The target is a ChsH2 C-terminal OB-fold domain-containing protein from Hyphomicrobiales.

Target sequence: MDRPIPIPCAHDKVFWEAASEDRLVVQKTANGRWQSYPRGHALDDPMKQDAAPGFEAVAGTGIIESVSVVHRSFYPAIPAPYAFAVVRLDEGVCMTGHIVDCQPTEVRIGQAVTATFAEISPGTKIPVFKLADMRLAK

Starting minibinder: GDSPELLKYLYYFQNLILETIFQVFRKSKKDGLDPLTKELSEQILKRFNEEVDEEVEDEKDKKELKEINKEFLDEVFEHDFETMFEDDDN

Structure prediction before any mutation:
Amino acid sequence: MDRPIPIPCAHDKVFWEAASEDRLVVQKTANGRWQSYPRGHALDDPMKQDAAPGFEAVAGTGIIESVSVVHRSFYPAIPAPYAFAVVRLDEGVCMTGHIVDCQPTEVRIGQAVTATFAEISPGTKIPVFKLADMRLAK
Amino acid sequence: GDSPELLKYLYYFQNLILETIFQVFRKSKKDGLDPLTKELSEQILKRFNEEVDEEVEDEKDKKELKEINKEFLDEVFEHDFETMFEDDDN
């Protein structure tokens, strides 16, 4: 028997579809609060009402607030060692992600990043971040 | 990971675990408590094992996710995470 689509996938379809198209979307609750991880309920609702928050596009730019160097690979597409960081997006929400295309030891709190996407299997991408060059190529 | 669904679960759980560790670390530092103890690691793992049981249907995927989540949590707790946090305004 083929594996059915898990129930959590129903509330995160928008996220995964957007990621496959190189777009970063994040849930925003009815109270105007962001939540970084697709969930079937608003995290700021302690009664856990049944309304899943909608998704809004974000720019994908932000600042590193915390970083850890991870020495084990969980995806072949992202070999260890790599930096895994908490990023505060310009919109104010924090999310976590791999910092790619750099030496992990170069990553510092306070550095600017921009979202990009890594294909971890055919047709499946995850958001990742790369260090932004604030002196952008002209 | 073998399947697109397993890889999506890995992404989901790894990001939530790391965010949880970060929130606990900041709160513990603010309260003057020792933030990243083995007891706390076990409590975080128990919480996410319960979430795996609730959210994942396939028994092979449940087992694999619980093992990977433990490995990821151990990696973050033991090697790098504590030395990279700073105090902040929260």
């Amino acid at each position: 028997m083929d594996r059915p689509i898990p129930i959590p996938c129903a509330h995160d379809k928008v996220f995964w579809e957007a990621a496959s198209e190189d777009r970063l979307v994040v849930q925003k609750t009815a109270n105007g609060r962001w939540q970084s991880y697709p969930r079937g309920h608003a995290l700021d609702d302690p009664m856990k009402q049944d309304a899943a928050p909608g998704f809004e596009a974000v720019a994908g730019t932000g600042i590193i607030e915390s970083v850890s160097v991870v020495h084990r690979s969980f995806y072949p597409a992202i070999p260890a060692p790599y930096a895994f960081a908490v990023v505060r997006l310009d919109e104010g929400v924090c999310m976590t992600g791999h910092i790619v295309d750099c030496q992990p030891t170069e990553v510092r709190i306070g550095q600017a990043v921009t979202a990009t996407f890594a294909e971890i299997s055919p047709g499946t991408k995850i958001p990742v971040f790369k260090l932004a060059d604030m002196r952008l190529a002209k | 990971g073998d399947s697109p669904e397993l890889l999506k679960y890995l992404y989901y759980f790894q990001n939530l675990i790391l965010e949880t560790i970060f929130q606990v670390f900041r709160k513990s530092k603010k309260d003057g408590l020792d933030p990243l103890t083995k007891e706390l690691s076990e409590q975080i793992l128990k919480r996410f094992n319960e979430e795996v049981d609730e959210e994942v249907e396939d028994e092979k995927d449940k087992k694999e996710l619980k093992e990977i989540n433990k490995e990821f949590l151990d990696e973050v707790f033991e090697h790098d995470f504590e030395t990279m946090f700073e105090d902040d305004d929260n």

All structures and binding effects described here are predicted by computation, and none has been measured in a laboratory.

Q: What do K8L, Y11F and E71Q do to the starting design?

A: The mutant is computed to be unfavorable. In the binder's first helix, Leu8 keeps the old lysine's contacts, while Phe11 stays against target Trp16, Ile126 and Pro127 but leaves target Phe15 for Tyr37. In the third helix, uncharged Gln71 gives up the salt bridge to target Arg72. Either loss could contribute, and the starting design remains the running best.

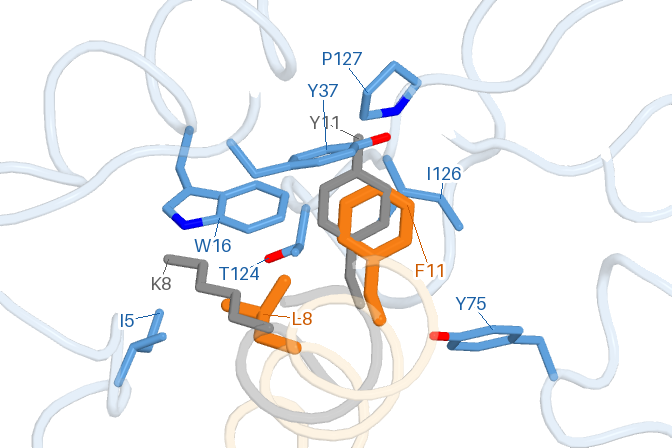
Y11F and K8L near target Trp16, Tyr37 and Thr124, with old side chains gray, new ones orange and target residues blue. Only one of the repeated predictions is pictured each time, with dashes for its possible hydrogen bonds; the text counts only contacts that most of the models share.

Q: How do D61Q, E75P and F85T fare?

A: Their computed effect is neutral, so they are not kept. Binder positions 61 and 85 have no lasting hold on the target before or after. Pro75 loses the glutamate's contacts with target Val70 and His71, including a hydrogen bond. New hydrogen bonds from the binder's Tyr12 and Asn15 may compensate.

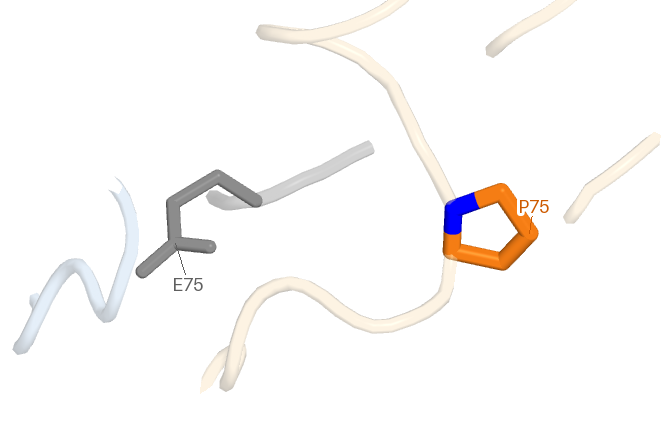
E75P, with the old binder laid onto the new pose and no target residue close enough to draw.

Q: What about G1A, Y12W, Q14D and E71D?

A: This set is computed to be strongly unfavorable, and the binder can no longer be placed reliably. Its Tyr12 lay against target Pro38, Gln14 against target Phe74, and Glu71 against target Arg72. A bulkier ring, a charge beside an aromatic surface or a shorter acid could each disturb the fit, but there are no trustworthy new contacts to say which.

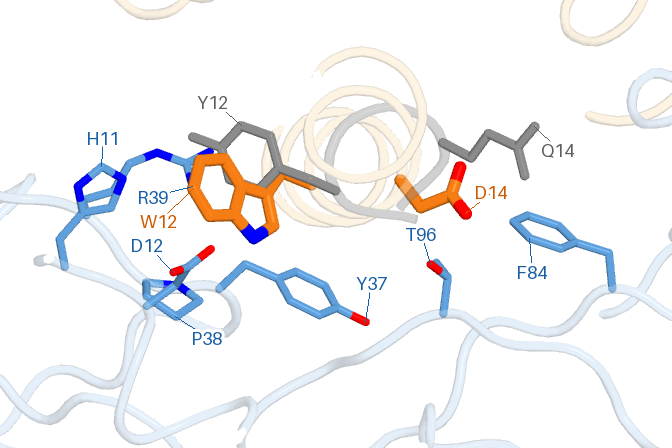
Y12W and Q14D, with target Tyr37, Pro38, Arg39 and Phe84.

Q: What happens with L7E, Y9K, Y12L and M84F?

A: The prediction is essentially unchanged, and the running best stays. In the first helix, Glu7 trades leucine's contacts with target Tyr75 and Ile120 for a hydrogen bond to target Ser121. Leu12 touches target Asp12 and Trp16 as well as Pro38, while the binder's Lys9 and Phe84 find no regular partner. This end of the helix seems able to exchange one contact for another.

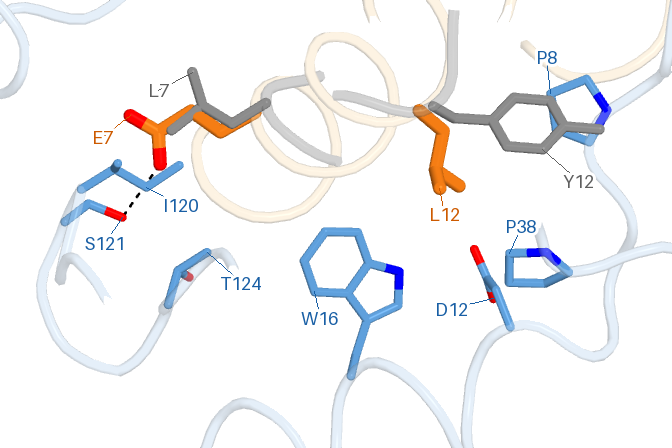
Y12L and L7E beside target Trp16, Pro38, Ile120 and Ser121.

Q: How does the binder respond to N15Y, F72M and D80W?

A: The mutant is computed to be highly unfavorable, with no dependable binding position. The binder's Asn15 sat among target Tyr37, Phe84 and Thr96, hydrogen-bonding to the threonine, and tyrosine may be too large for that space. Methionine also removes the ring that binder Phe72 set against target Phe74 and Phe84, while tryptophan adds bulk to a loop near target Ser68. These effects cannot be separated.

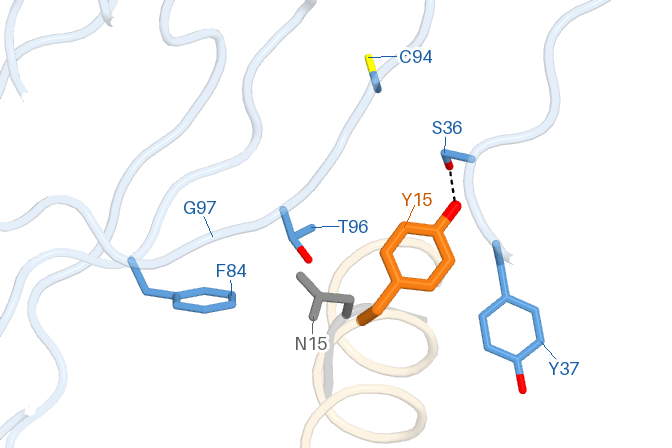
N15Y among target Tyr37, Phe84 and Thr96.

Q: What comes of L7Q, Y12L and L16R?

A: They are computed to be neutral and are set aside. Gln7 still touches target Tyr75, and Leu12 meets target Trp16 and Pro38. Arg16 leaves target Tyr37, where leucine rested, and hydrogen-bonds to the backbone of target Pro38. It also brings its positive charge close to target Arg39, which may cancel the benefit.

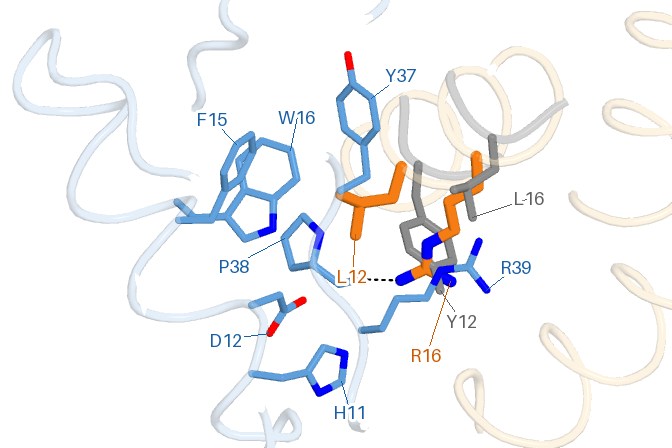
Y12L and L16R near target Trp16, Tyr37, Pro38 and Arg39.

Q: Where do E5G, Y11H, L18V and D58S lead?

A: The computed result matches the running best, which stays. His11 preserves tyrosine's contacts with target Phe15, Trp16, Ile126 and Pro127, so a smaller polar ring appears acceptable in this nonpolar patch. Val18 reaches target Phe84 and Thr96 just as leucine does. Binder positions 5 and 58 stay out of the interface.

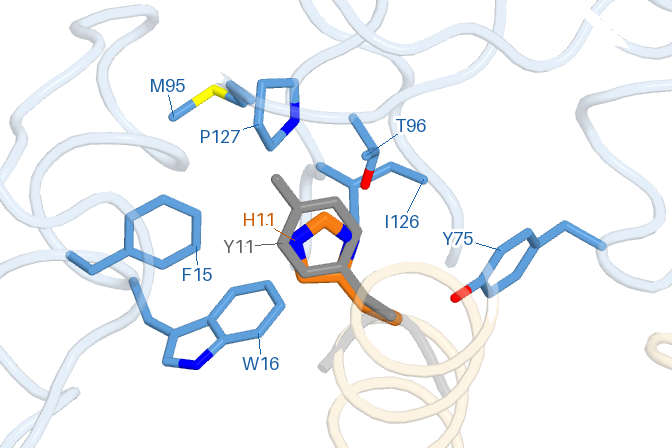
Y11H among target Phe15, Trp16, Ile126 and Pro127.

Q: What is the effect of R26A, E57D and I68V?

A: The mutant is computed to be neutral and is not adopted. In the first helix, Ala26 loses arginine's salt bridge to target Glu65, but also escapes the like charge of target Arg88. The attraction and repulsion may roughly balance. Val68 keeps isoleucine's contact with target Phe74, and binder position 57 remains unengaged.

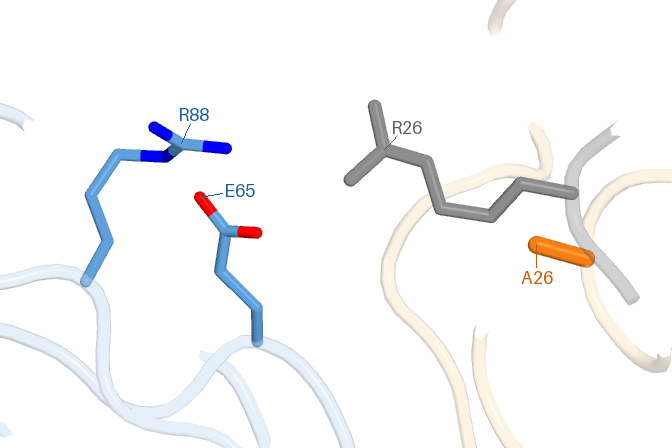
R26A with target Glu65 and Arg88.

Q: And S3N, E51L and E86L?

A: No real change is computed, and none is kept. None of the original side chains has a persistent target contact. Afterward, Leu51 in the second helix only grazes target Ile5 and Pro6, probably too little for its nonpolar surface to help.

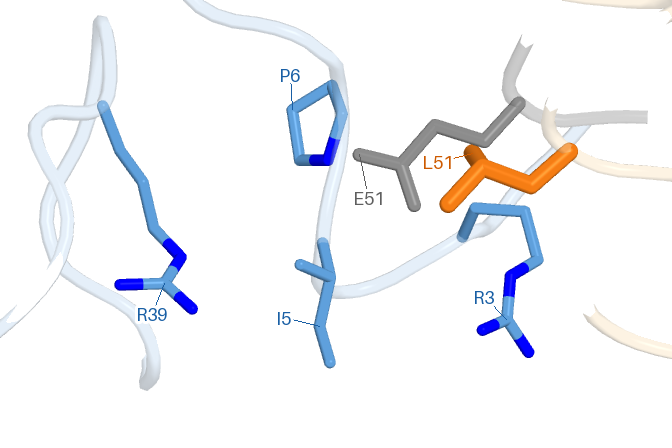
E51L near target Arg3, Ile5, Pro6 and Arg39.

Q: How do K8R, Q14Y, N15D and D58S turn out?

A: Together they are computed to be strongly unfavorable, leaving the binding position uncertain. Arginine and tyrosine enlarge the binder side chains that met target Trp16 and Phe74, respectively. Asp15 is about the size of asparagine, but it cannot donate a side-chain hydrogen bond and would bring a charge among target Tyr37, Phe84 and Thr96. That is a plausible cost, though it is not tested alone.

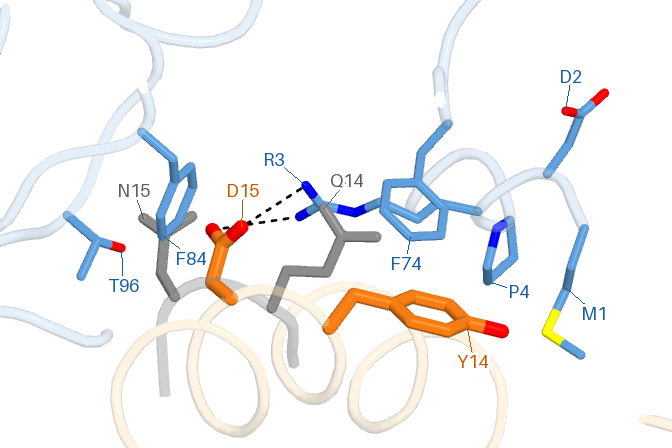
N15D and Q14Y, with target Phe74, Phe84 and Thr96.

Q: What follows from E57W, F72Q and D80N?

A: A large unfavorable effect is computed, and no reliable complex emerges. Binder positions 57 and 80 had little or no contact with the target, which casts suspicion on F72Q. A polar amide is a poor substitute for the ring that lay against target Phe74 and Phe84, although the loop replacements cannot be excluded.

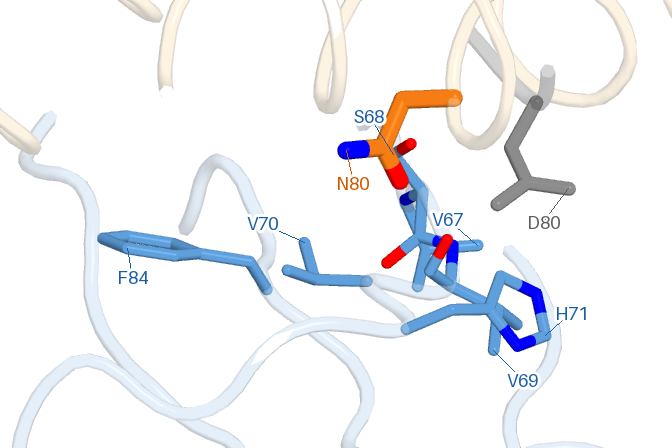
D80N near target Val67, Ser68 and Val69, with the mutant laid onto the earlier design's pose.

Q: What do E5W, D61F, E75R and D80N bring?

A: This mutant is computed to be very unfavorable, without a credible placement on the target. Arg75 reverses the charge of a side chain that touched target Val70 and His71, so repulsion from nearby target Arg72 is possible. The set also removes other acidic groups and adds large rings at binder positions outside the interface, leaving the cause unresolved.

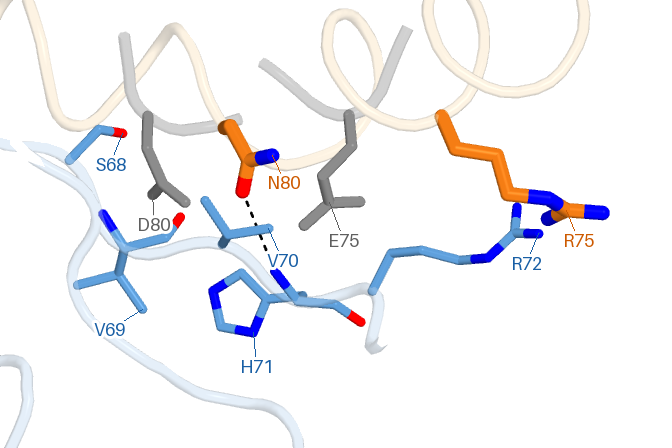
E75R and D80N beside target Ser68, Val70, His71 and Arg72.

Q: How does the pair F22W and D80L compare with the running best?

A: It is computed to be neutral and is not carried forward. In the first helix, Trp22 keeps phenylalanine's contacts with target Ser66 and Val86 and adds target Glu65. In the loop, Leu80 lies along target Ser66, Val67 and Ser68, with a backbone hydrogen bond to Ser68, which aspartate only brushed. The contacts do not explain why this broader interface brings no gain.

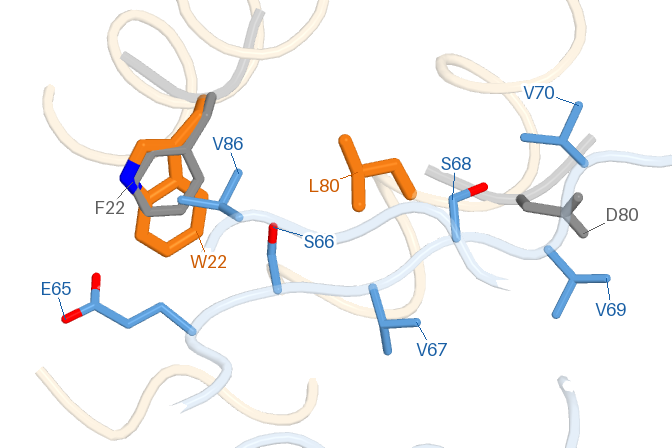
F22W and D80L along target Glu65, Ser66, Val67, Ser68 and Val86.

Q: What happens with E57D, E71Y and E75R?

A: The combination is computed to be unfavorable and is dropped. Tyr71 loses the salt bridge to target Arg72, and Arg75 gives up target Val70 and His71 for a glancing contact with that same arginine. The binder shifts, and its Ile68 leaves target Phe74. Making the third helix more positive beside a target arginine may be the problem.

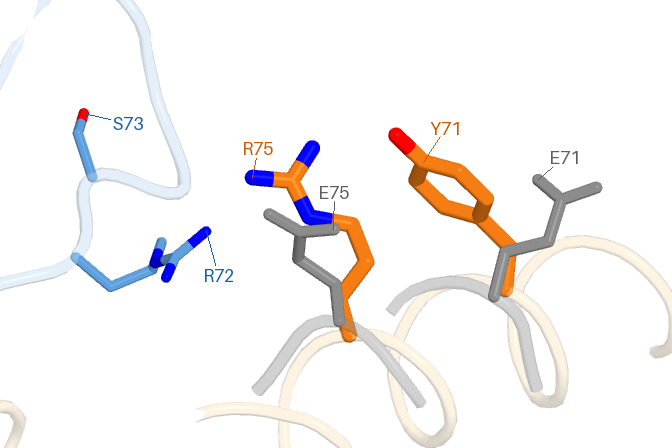
E75R and E71Y near target Arg72 and Ser73, with the old binder laid onto the new pose.

Q: What about L10Q, L18K, R26P and D61G?

A: These replacements are computed to be strongly unfavorable, and the complex cannot be modelled with confidence. The binder's Leu10 rested against target Tyr75, and its Leu18 against target Phe84 and Thr96, and both become polar. Proline and glycine also tend to destabilize helices, here the first and third, so the cause could lie in the binder's own fold.

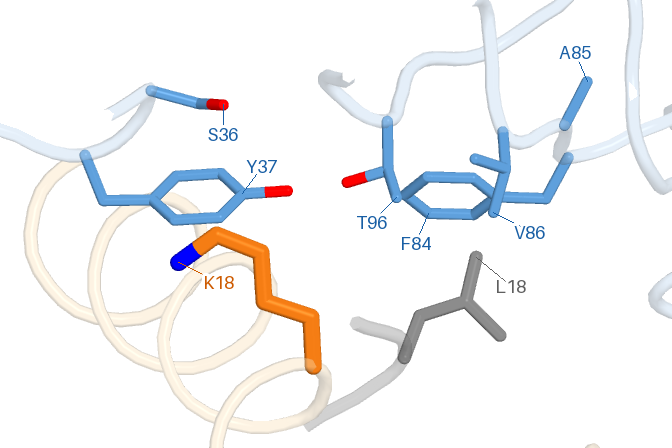
L18K near target Phe84, Val86 and Thr96, with the mutant laid onto the earlier design's pose.

Q: What do L18A and F81I do?

A: The pair is computed to be favorable and becomes the running best. Ala18 keeps target Phe84 but no longer reaches target Thr96, and Ile81 only skims the strand at target Ser68, where phenylalanine rested. Meanwhile, binder Thr83 gains a hydrogen bond to the backbone of target Glu65. Smaller side chains may let the loop settle along this strand, though neither replacement can be credited alone.

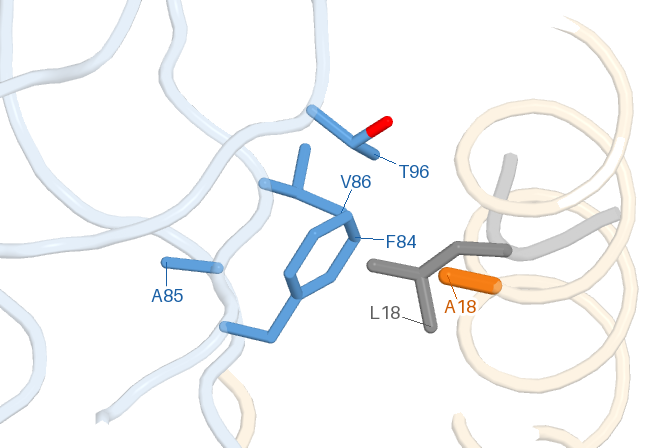
L18A facing target Phe84, Ala85, Val86 and Thr96.

Q: How do Y12K, A18R, F22H and V76T fare?

A: This mutant is computed to be favorable and takes over as the running best, in a shifted pose. Arg18 extends across target Phe84, Val86 and Thr96 and hydrogen-bonds to target Ser66. His22 exchanges some of phenylalanine's packing for hydrogen bonds to target Glu65 and Ser66. Side chains with polar tips seem to suit this partly polar sheet, and a positive charge at binder position 18 is evidently acceptable.

The gain comes despite Lys12 losing tyrosine's hydrogen bonds to target Asp12 and Trp16 and approaching the like charge of target Arg39. Thr76 loses valine's faint contacts with target Ser68 and Val70.

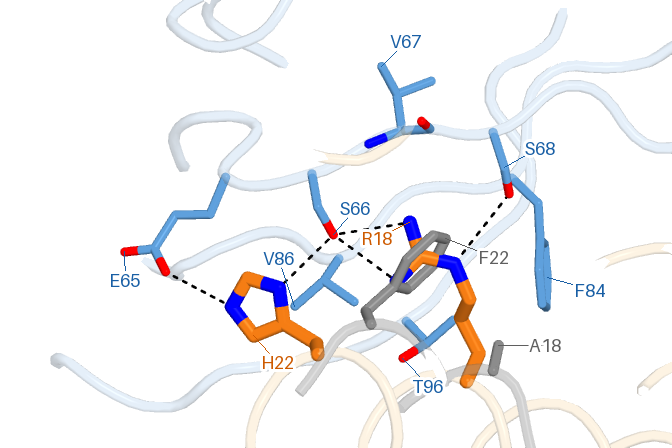
F22H and A18R with target Glu65, Ser66, Phe84, Val86 and Thr96.

Q: What is the result of E19L, H22Y and E75A?

A: The computed effect is favorable, making this the new running best. Leu19 trades a hydrogen bond to target Ser36 for packing against target Cys94, Met95 and Thr96, plausibly burying more nonpolar surface. Tyr22 keeps a hydrogen bond to target Glu65 and lays its ring over target Ser66 and Val86. Ala75 touches target Arg72 in place of Val70 and His71.

The binder's Glu82 now pairs its backbone with that of target Val67. Binder Glu71 loses its salt bridge to target Arg72, so that bridge appears dispensable.

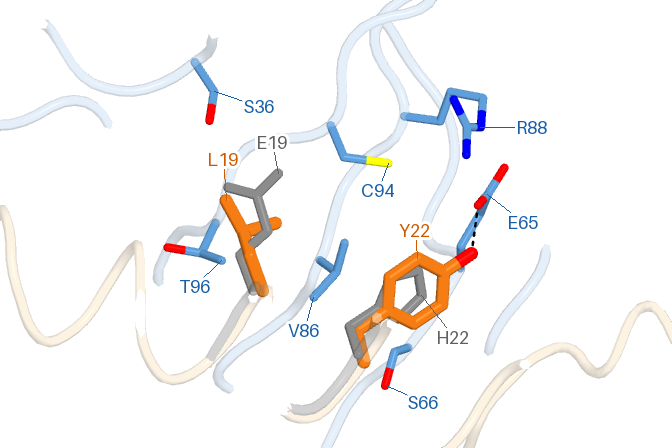
H22Y and E19L near target Glu65, Ser66, Val86, Cys94 and Thr96.

Q: What comes of L10A, Y11F, I81A and E82H?

A: The mutant is computed to be unfavorable, and the running best stands. Ala10 hardly reaches target Tyr75, and Ala81 loses isoleucine's contact with target Ser68. His82 gives up backbone hydrogen bonds to target Ser66 and Val67, and binder Thr83 and Met84 lose hydrogen bonds to the same strand. Phe11 keeps all of tyrosine's contacts, so the loosened loop is a likelier explanation, though Y11F has also appeared in another unfavorable mutant.

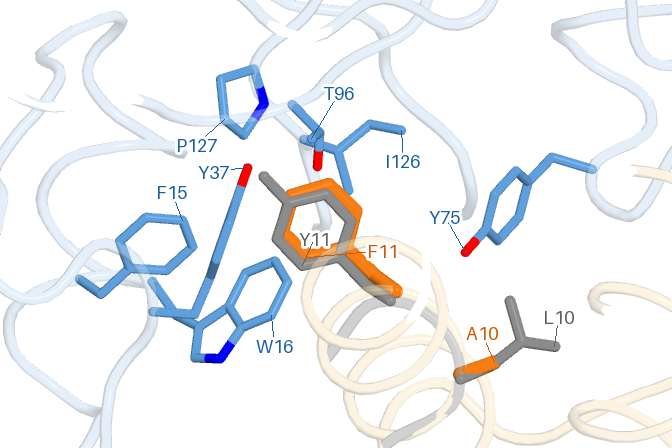
Y11F and L10A with target Phe15, Trp16, Tyr37 and Tyr75.

The best design overall is the mutant made with E19L, H22Y and E75A. Relative to the start, it carries Y12K, L18R, E19L, F22Y, E75A, V76T and F81I. It is computed to be far more favorable than the starting design, and its interface is predicted with confidence.

Final sequence: GDSPELLKYLYKFQNLIRLTIYQVFRKSKKDGLDPLTKELSEQILKRFNEEVDEEVEDEKDKKELKEINKEFLDATFEHDIETMFEDDDN

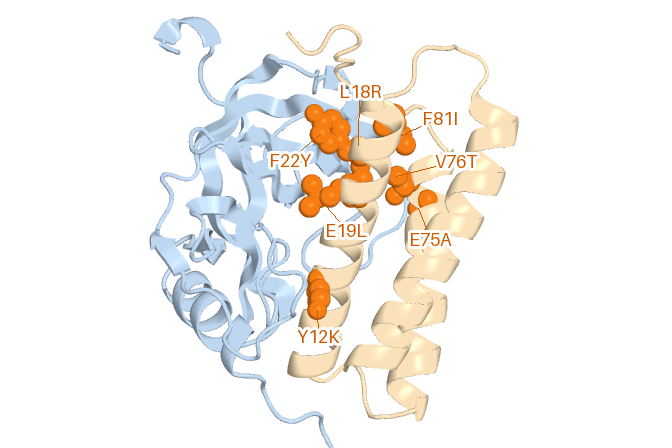
The whole final complex, with the target pale blue, the binder pale orange and side chains that differ from the start shown as orange spheres.

The predictions favor a first helix that matches both the nonpolar and polar parts of this target. Binder position 11 suits a ring against target Phe15, Trp16, Ile126 and Pro127, with tyrosine retained and histidine tolerated. Asn15 supplies a compact, neutral partner for target Thr96, and Leu19 covers target Cys94 and Met95. At binder positions 18 and 22, the favored arginine and tyrosine combine packing over target Val86 with hydrogen bonds to target Ser66 and Glu65, respectively.

Elsewhere, the predictions favor an aromatic side chain at binder position 72 against target Phe74 and Phe84, and a loop whose residues 82 and 84 pair through their backbones with target Val67 and Glu65. They argue for caution in replacing the binder's Gln14, Asn15 or Phe72, placing arginine at its position 75, putting proline in its first helix or loosening the paired loop. Each of these warnings comes from mutants with several replacements, so the individual costs remain uncertain.